Mutating a minibinder against an Enterobacterales phage protein

The binder covered two loop segments of a phage protein from Enterobacterales. Both were rich in hydrophobic side chains, and each included a basic residue.

Target sequence: MEMKMEQVTTLSLVEVSEATDTARARSEVLIENRATGVIIPGKVLEAAIKVDEGHYLLFVTDDIVFEEALTILLIDCSHGVLEKVVIGGAYTSGYFEGLTVSSNSASFRFIGDTNWTVRVSESPMIKLPFSDPRGVKRPIGLRKYIDISANPAPARADGSR

Starting minibinder, 78 residues: LRLKITDEEEERIIRAADPVLALREFLIRNFPHVFDGSEASERLLEALMEQLRAYIENDPEARRLYEEGERENRGRGQ

Here is the predicted structure of the unmutated complex.
Amino acid sequence: MEMKMEQVTTLSLVEVSEATDTARARSEVLIENRATGVIIPGKVLEAAIKVDEGHYLLFVTDDIVFEEALTILLIDCSHGVLEKVVIGGAYTSGYFEGLTVSSNSASFRFIGDTNWTVRVSESPMIKLPFSDPRGVKRPIGLRKYIDISANPAPARADGSR
Amino acid sequence: LRLKITDEEEERIIRAADPVLALREFLIRNFPHVFDGSEASERLLEALMEQLRAYIENDPEARRLYEEGERENRGRGQ
């Protein structure tokens, strides 16, 4: 069956623990107002995309002035978070906007004039060196599901391109 | 370039007696069209092996799997 990504409004978050000096807020994912048991970091659901039966791609922020980070999560309703990718952070005034969704990708803006595109693989792939745009943070590991690209490349921390 | 790897394959690599060598052998066996002995492919192999070392050194779960593998491999002798 071919993947058909589409934005949905049936998924929501309920905060289950508040942010502290040392930890992010955490939320439980609800689908059609039913608890899934899946707990994710973050506070504000910017968008939810149904990837296929049982998988969702979530865009989440923390509502923190000057340190806005966009957390992109692939979740499996049965197994929890499959992957987390973070864009932004320190000295970031990002605002999630302009989401467009195709059958196999999602595009949006968050920082400056950069258009980000996300694609999801049906099976995990090896992370290749130098495959991510600047500003993308992933956990250390060999595998990924989420391909991410940016156009134009975001400015470096010192403002250079 | 999409090089697939399952959870089970990754775990088996981390638990091997020499995970870095196991990764190299896995890549060459499964993707011979990418890892063809050229200088470019050898540099890519080195980069991936360095990523695995960093993963085992810095990720608590990967380190646990590695340590479990060491115990299991000692039990088999040398």

All structures here were computed, and every verdict on binding is a prediction drawn from a modelled interface, not a measurement. Each round mutated the reference, meaning the best design up to that point. Residues numbered above 120 belong to the target, including its loops P124–F130 and I140–R143, and all others belong to the binder.

Round 1 was L3→I/Y55→W. L3, in the binder's N-terminal loop, lay against target I126 and shared a backbone hydrogen bond with it, while Y55 in helix 3 covered I140 and G141. Predicted affinity decreased, so the starting design remained the reference. I3 kept the same contacts and W55 also reached L142, which left the loss without an obvious explanation.

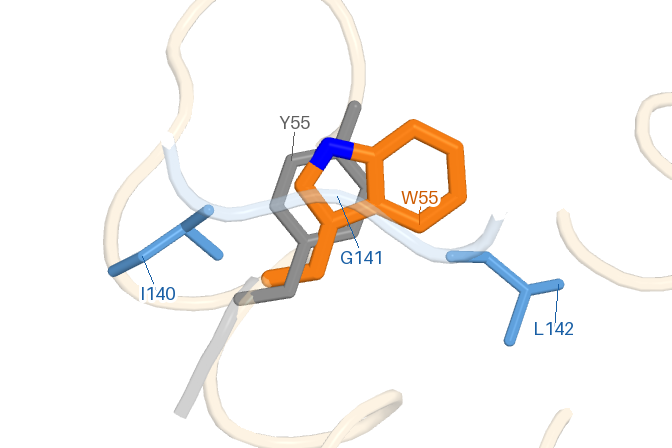
Y55→W beside target I140, G141 and L142, with the old side chain gray, the new one orange and target residues blue. Here and below, any dashes link polar atoms that lie close in one sampled model; a bond that most other predictions lack is treated as absent in the text.

Round 2, Q51→I/Y55→L, replaced the same tyrosine along with a helix 3 glutamine that hydrogen-bonded to the backbone of target K127. There was a large decrease in predicted affinity, and the binder could not be placed reliably. Isoleucine cannot make that side-chain hydrogen bond and leucine lacks a flat ring, so either may have been responsible.

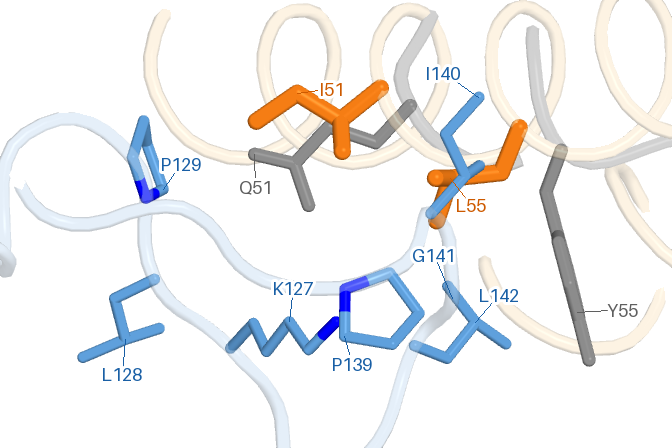
Q51→I/Y55→L overlaid on the reference pose, near target K127, I140 and G141.

In round 3, K4→E/N58→D put acids at two peripheral positions. K4 in the loop only grazed target S123, P124 and M125, and N58 in helix 3 just reached I140. Predicted affinity went down. The new side chains made equally faint contacts, so the added negative charge may have mattered more than packing.

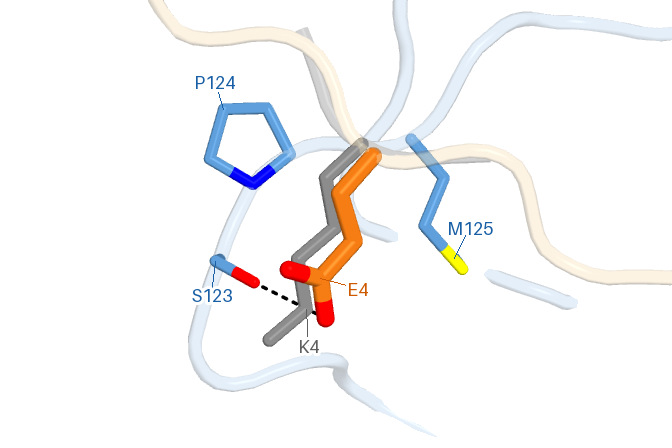
K4→E beside target S123, P124 and M125.

Round 4 made the single mutation L44→K, at a helix 3 leucine resting on target P129. Predicted affinity fell sharply, and no dependable pose emerged. A proline ring offers a nonpolar surface, which probably could not compensate for taking a charged lysine partly out of water.

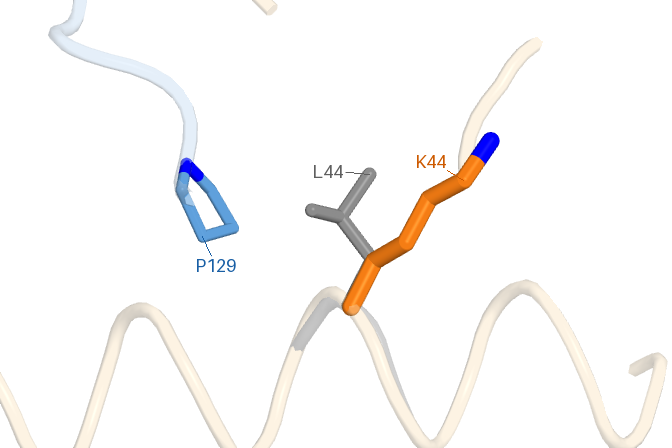
L44→K overlaid on the reference pose, next to target P129.

L44→F/A47→L, in round 5, enlarged two helix 3 residues that both touched target P129. The result was a decrease in predicted affinity. Yet F44 now met L128 and P129, L47 met P129 and F130, and binder L3 gained L128. The contacts did not explain the decrease, though the extra bulk may have fitted less comfortably.

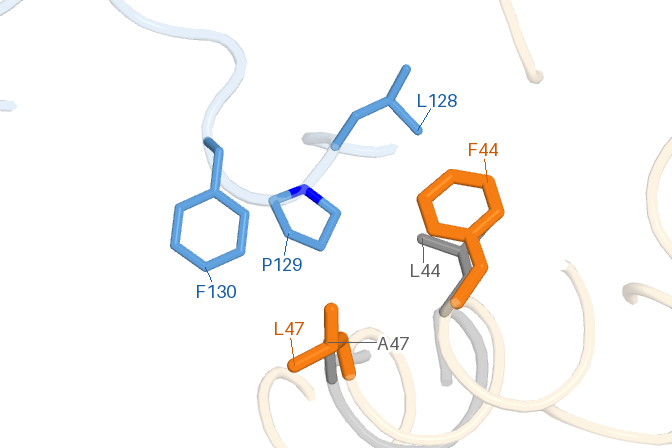
L44→F/A47→L with target L128, P129 and F130.

Round 6 tried I5→A/F31→V. I5 made a backbone hydrogen bond with target P124 and nestled against I126 and R143, whereas F31, in another loop, merely brushed I126. Predicted affinity decreased greatly, with no trustworthy pose. Losing the isoleucine's packing seemed the likelier cause, although F31 may have supported the binder's own fold.

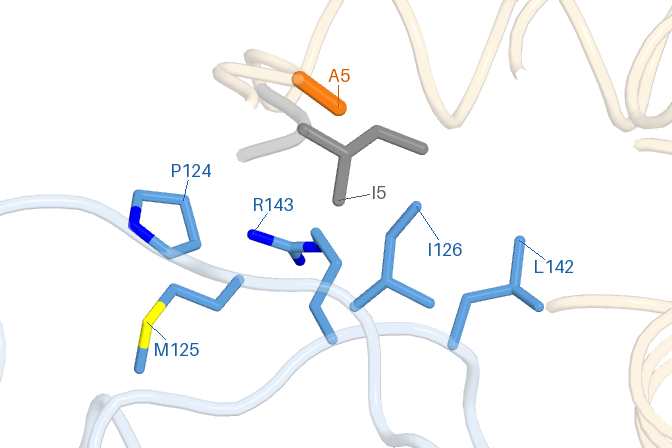
I5→A overlaid on the reference pose, near target P124, I126 and R143.

Round 7 combined L3→A/L52→E. L3 was the leucine on target I126, while L52 in helix 3 had no consistent target contact. This brought a steep drop in predicted affinity and left the binding mode uncertain. Alanine would cover less of I126, and a charge at position 52 could have disturbed the helix packing, but the two effects were not separated.

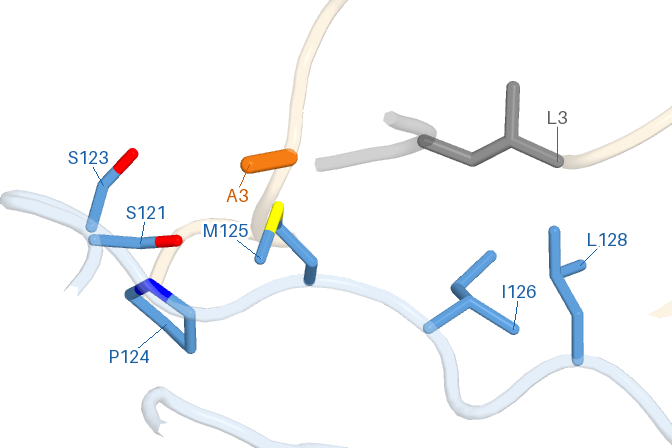
L3→A overlaid on the reference pose, near target M125, I126 and L128.

Round 8 took K4→E alone, at the lysine that skimmed target S123, P124 and M125. Predicted affinity decreased, even though E4 settled against S123. The glutamate was therefore unfavorable without N58→D, perhaps through its charge or its effect on the loop's shape.

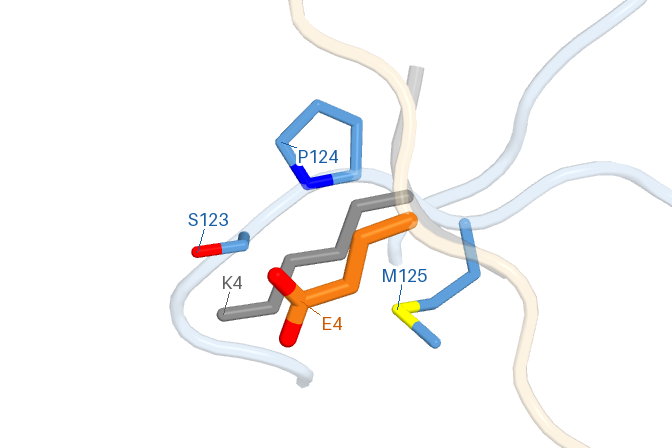
K4→E with target S123, P124 and M125.

In round 9, L3→F put an aromatic ring in place of the leucine on target I126. Predicted affinity dropped a long way, and the complex could not be modelled with confidence. With isoleucine and alanine also appearing in losing variants, this suggested a site suited to leucine's particular size and shape.

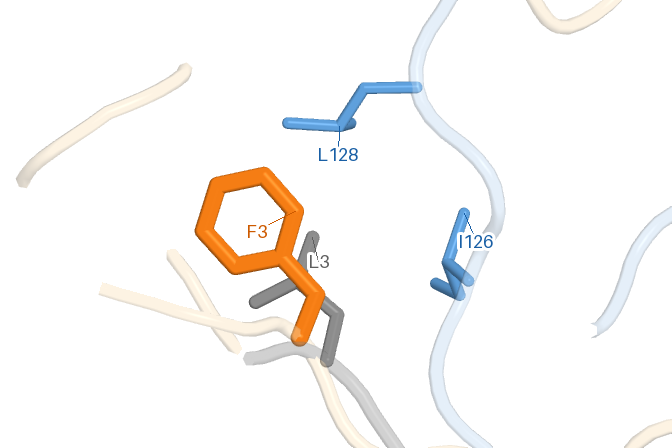
L3→F near target I126 and L128.

Round 10 was K4→P, again at the lysine in light contact with target S123, P124 and M125. Predicted affinity increased, and this variant became the reference. P4 packed against M125, a good nonpolar partner for its ring. Unlike glutamate, proline also restricts the backbone, and it may have held the neighboring L3 and I5 ready for their hydrogen bonds to the target.

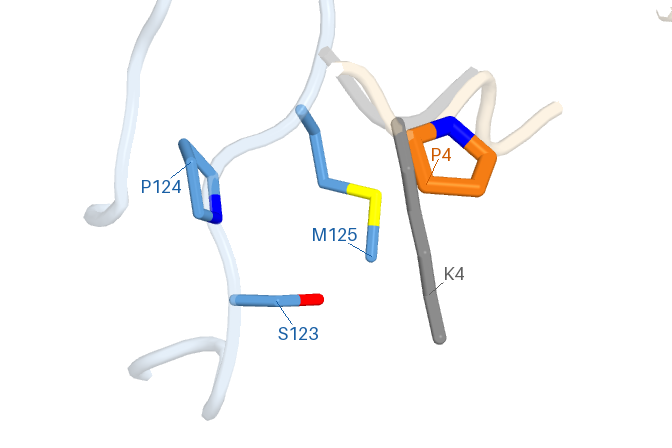
K4→P beside target S123, P124 and M125.

With P4 carried forward, round 11 added T6→Q/Q51→S. T6 lay at the fringe of target P124 and R143, and Q51 bonded to the K127 backbone. A large decrease in predicted affinity followed. The binder adopted a different pose in which neither new residue held a steady contact, plausibly because serine was too short to replace the glutamine.

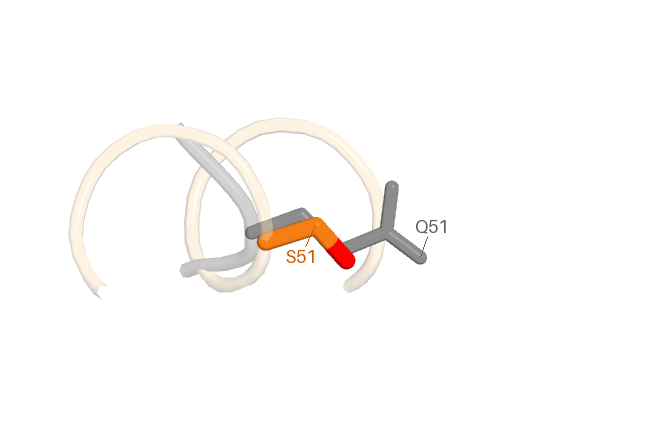
Q51→S with the old binder laid onto the new pose, and no target residue close enough to draw.

Round 12, R2→E/E10→T, changed two salt-bridging residues. R2 in the loop paired with target D147, hydrogen-bonded to S121 and leaned on M125. E10 in helix 1 paired with R143 and packed against both it and L142. Predicted affinity rose, and both mutations joined P4 in the reference. E2 only grazed M125, T10 still lay against R143, and close contact with L142 passed from binder L23 to Y55. These changes did not readily explain the gain. Exposed salt bridges often contribute little net energy, which may be why these were dispensable, but neither mutation could be credited alone.

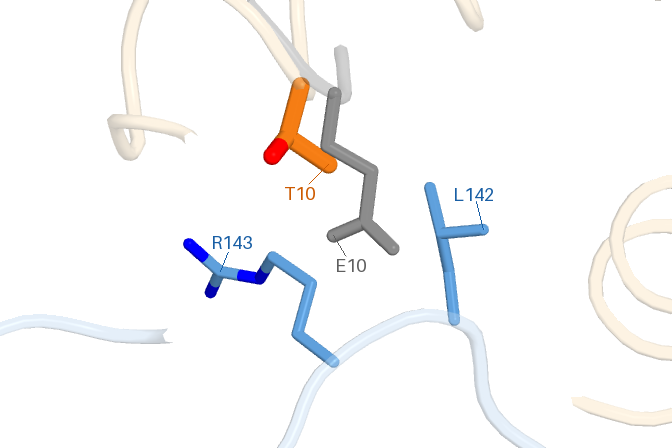
E10→T beside target L142 and R143.

Round 13 introduced F31→Y/Y55→D. F31 had no regular target contact in this reference, while Y55 spanned I140, G141 and L142. Predicted affinity decreased sharply. The pose shifted, Y31 made no steady contact, and D55 retained only G141. A short, charged side chain was probably a poor cover for the two hydrophobic residues on either side.

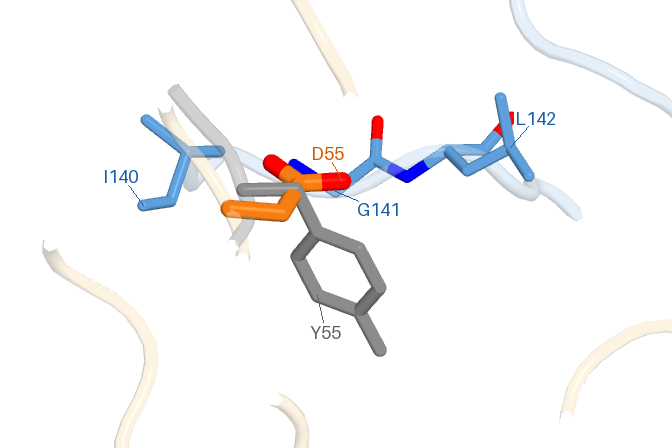
Y55→D with target I140, G141 and L142.

Round 14 tested I5→Q, at the isoleucine that was backbone-bonded to target P124 and tucked against I126 and R143. The loss in predicted affinity was large, and no reliable pose was found. Glutamine can make the same backbone bond, as can the alanine tried earlier, so both results pointed to a need for hydrophobic bulk here.

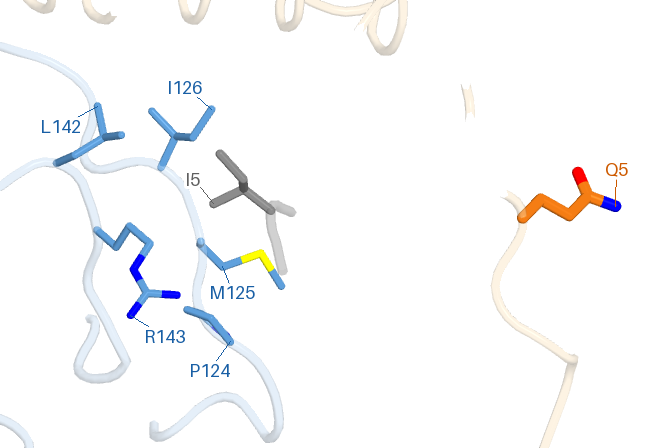
I5→Q overlaid on the reference pose, near target P124, I126 and R143.

In round 15 came Q51→S/A54→Y, both in helix 3. Q51 by now bonded to the backbones of target K127 and G141, and A54 scarcely reached I140. Predicted affinity fell steeply. Y54 packed against I140 while binder N58 lost its hold there, and S51 only brushed P129. The likeliest cost was the glutamine's bridge between the two target loops. Every variant replacing Q51 fared much worse, although each carried a second mutation.

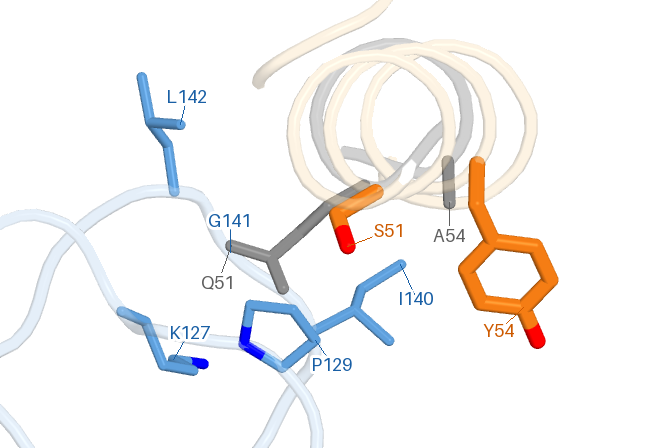
Q51→S/A54→Y near target K127, P129, I140 and G141.

Round 16 was L1→T/Y55→F. The N-terminal L1 rested on target L128, and Y55 on I140, G141 and L142. Predicted affinity decreased heavily, with no convincing placement of the binder. Phenylalanine keeps the ring, so the cause could have been the missing hydroxyl, reduced nonpolar contact at position 1, or both.

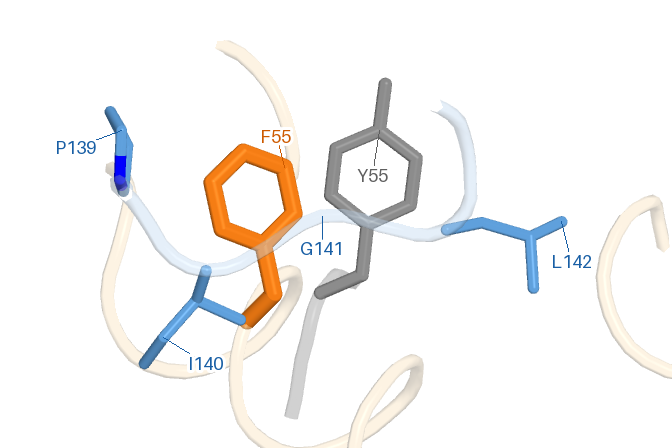
Y55→F overlaid on the reference pose, near target I140, G141 and L142.

Round 17 made two hydrophobic swaps, L23→I/L48→F. L23 in helix 2 lightly touched target L142, and L48 in helix 3 sat on P129. Predicted affinity showed a large decrease. I23 nevertheless packed against L142, and F48 reached I126, L128 and P129. The contacts gave no clear reason, though a β-branched residue in a helix or a bulky ring may have strained the fold.

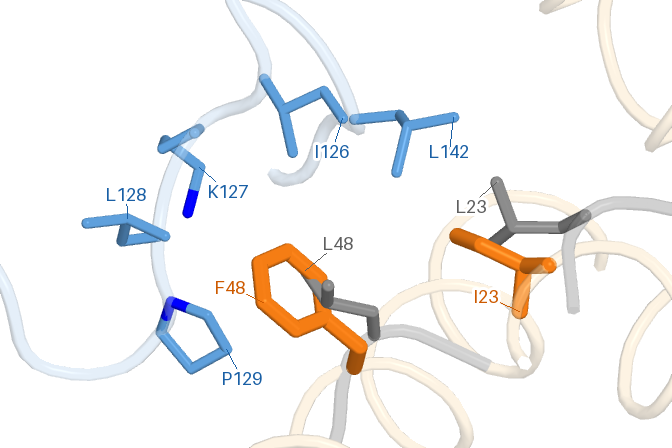
L23→I/L48→F with target I126, L128, P129 and L142.

Round 18 paired L27→M/N73→H. L27 in helix 2 just reached target I126, and N73 in helix 4 had no lasting target contact. Predicted affinity increased, making this the new reference. M27 packed against I126, while H73 stayed out of steady contact. Elsewhere, binder L23 regained L142, L44 moved from P129 to L128, L1 lost L128 and N58 lost I140. The longer, more flexible methionine was a plausible source of the gain, but it was not tested alone.

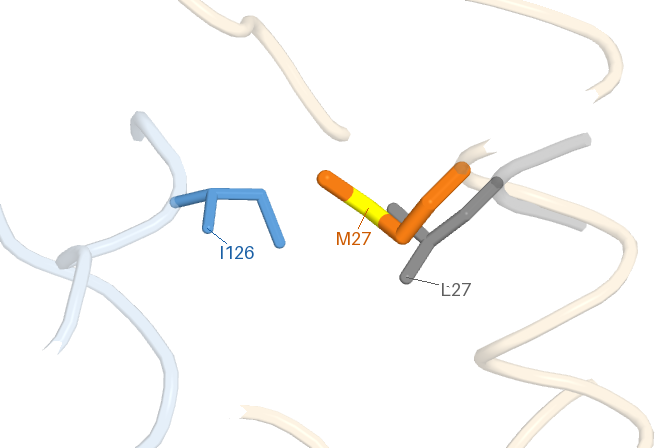
L27→M beside target I126.

That design was the best overall. It carried R2→E/K4→P/E10→T/L27→M/N73→H and had a confidently modelled interface, with a large increase in predicted affinity over the start.

Final sequence: LELPITDEETERIIRAADPVLALREFMIRNFPHVFDGSEASERLLEALMEQLRAYIENDPEARRLYEEGEREHRGRGQ

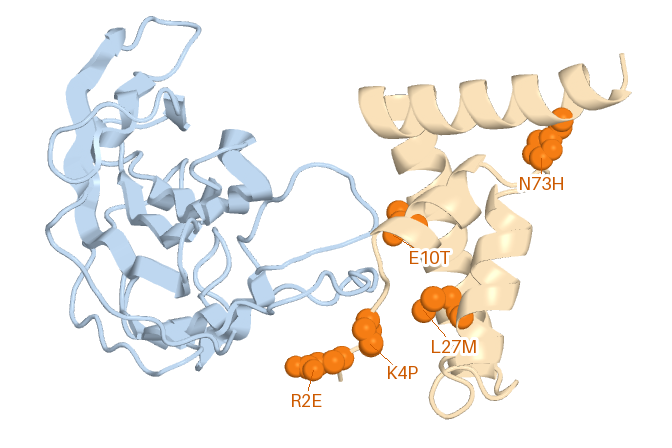
The whole final complex, with the target pale blue, the binder pale orange and side chains that differ from the start as orange spheres.

Overall, the predictions favored a binder loop that paired its backbone with target P124 and I126, with leucine at position 3, proline at 4 and isoleucine at 5. In helix 3 they favored modest nonpolar side chains at 44, 47 and 48 over target L128 and P129, glutamine at 51 to bond with the K127 and G141 backbones, and tyrosine at 55 across I140 to L142. Around these, the best design placed M27 on target I126, L23 on L142, and D7 and T10 at R143, through a salt bridge and a hydrogen bond respectively. The starting salt bridges from positions 2 and 10 were not required.

The clearest things to avoid, each predicted from a single mutation, were phenylalanine at 3, glutamate at 4, glutamine at 5 and lysine at 44. Paired mutations also argued against replacing Q51 or Y55, and against enlarging positions 44, 47 and 48, even when the larger side chains touched more of the target.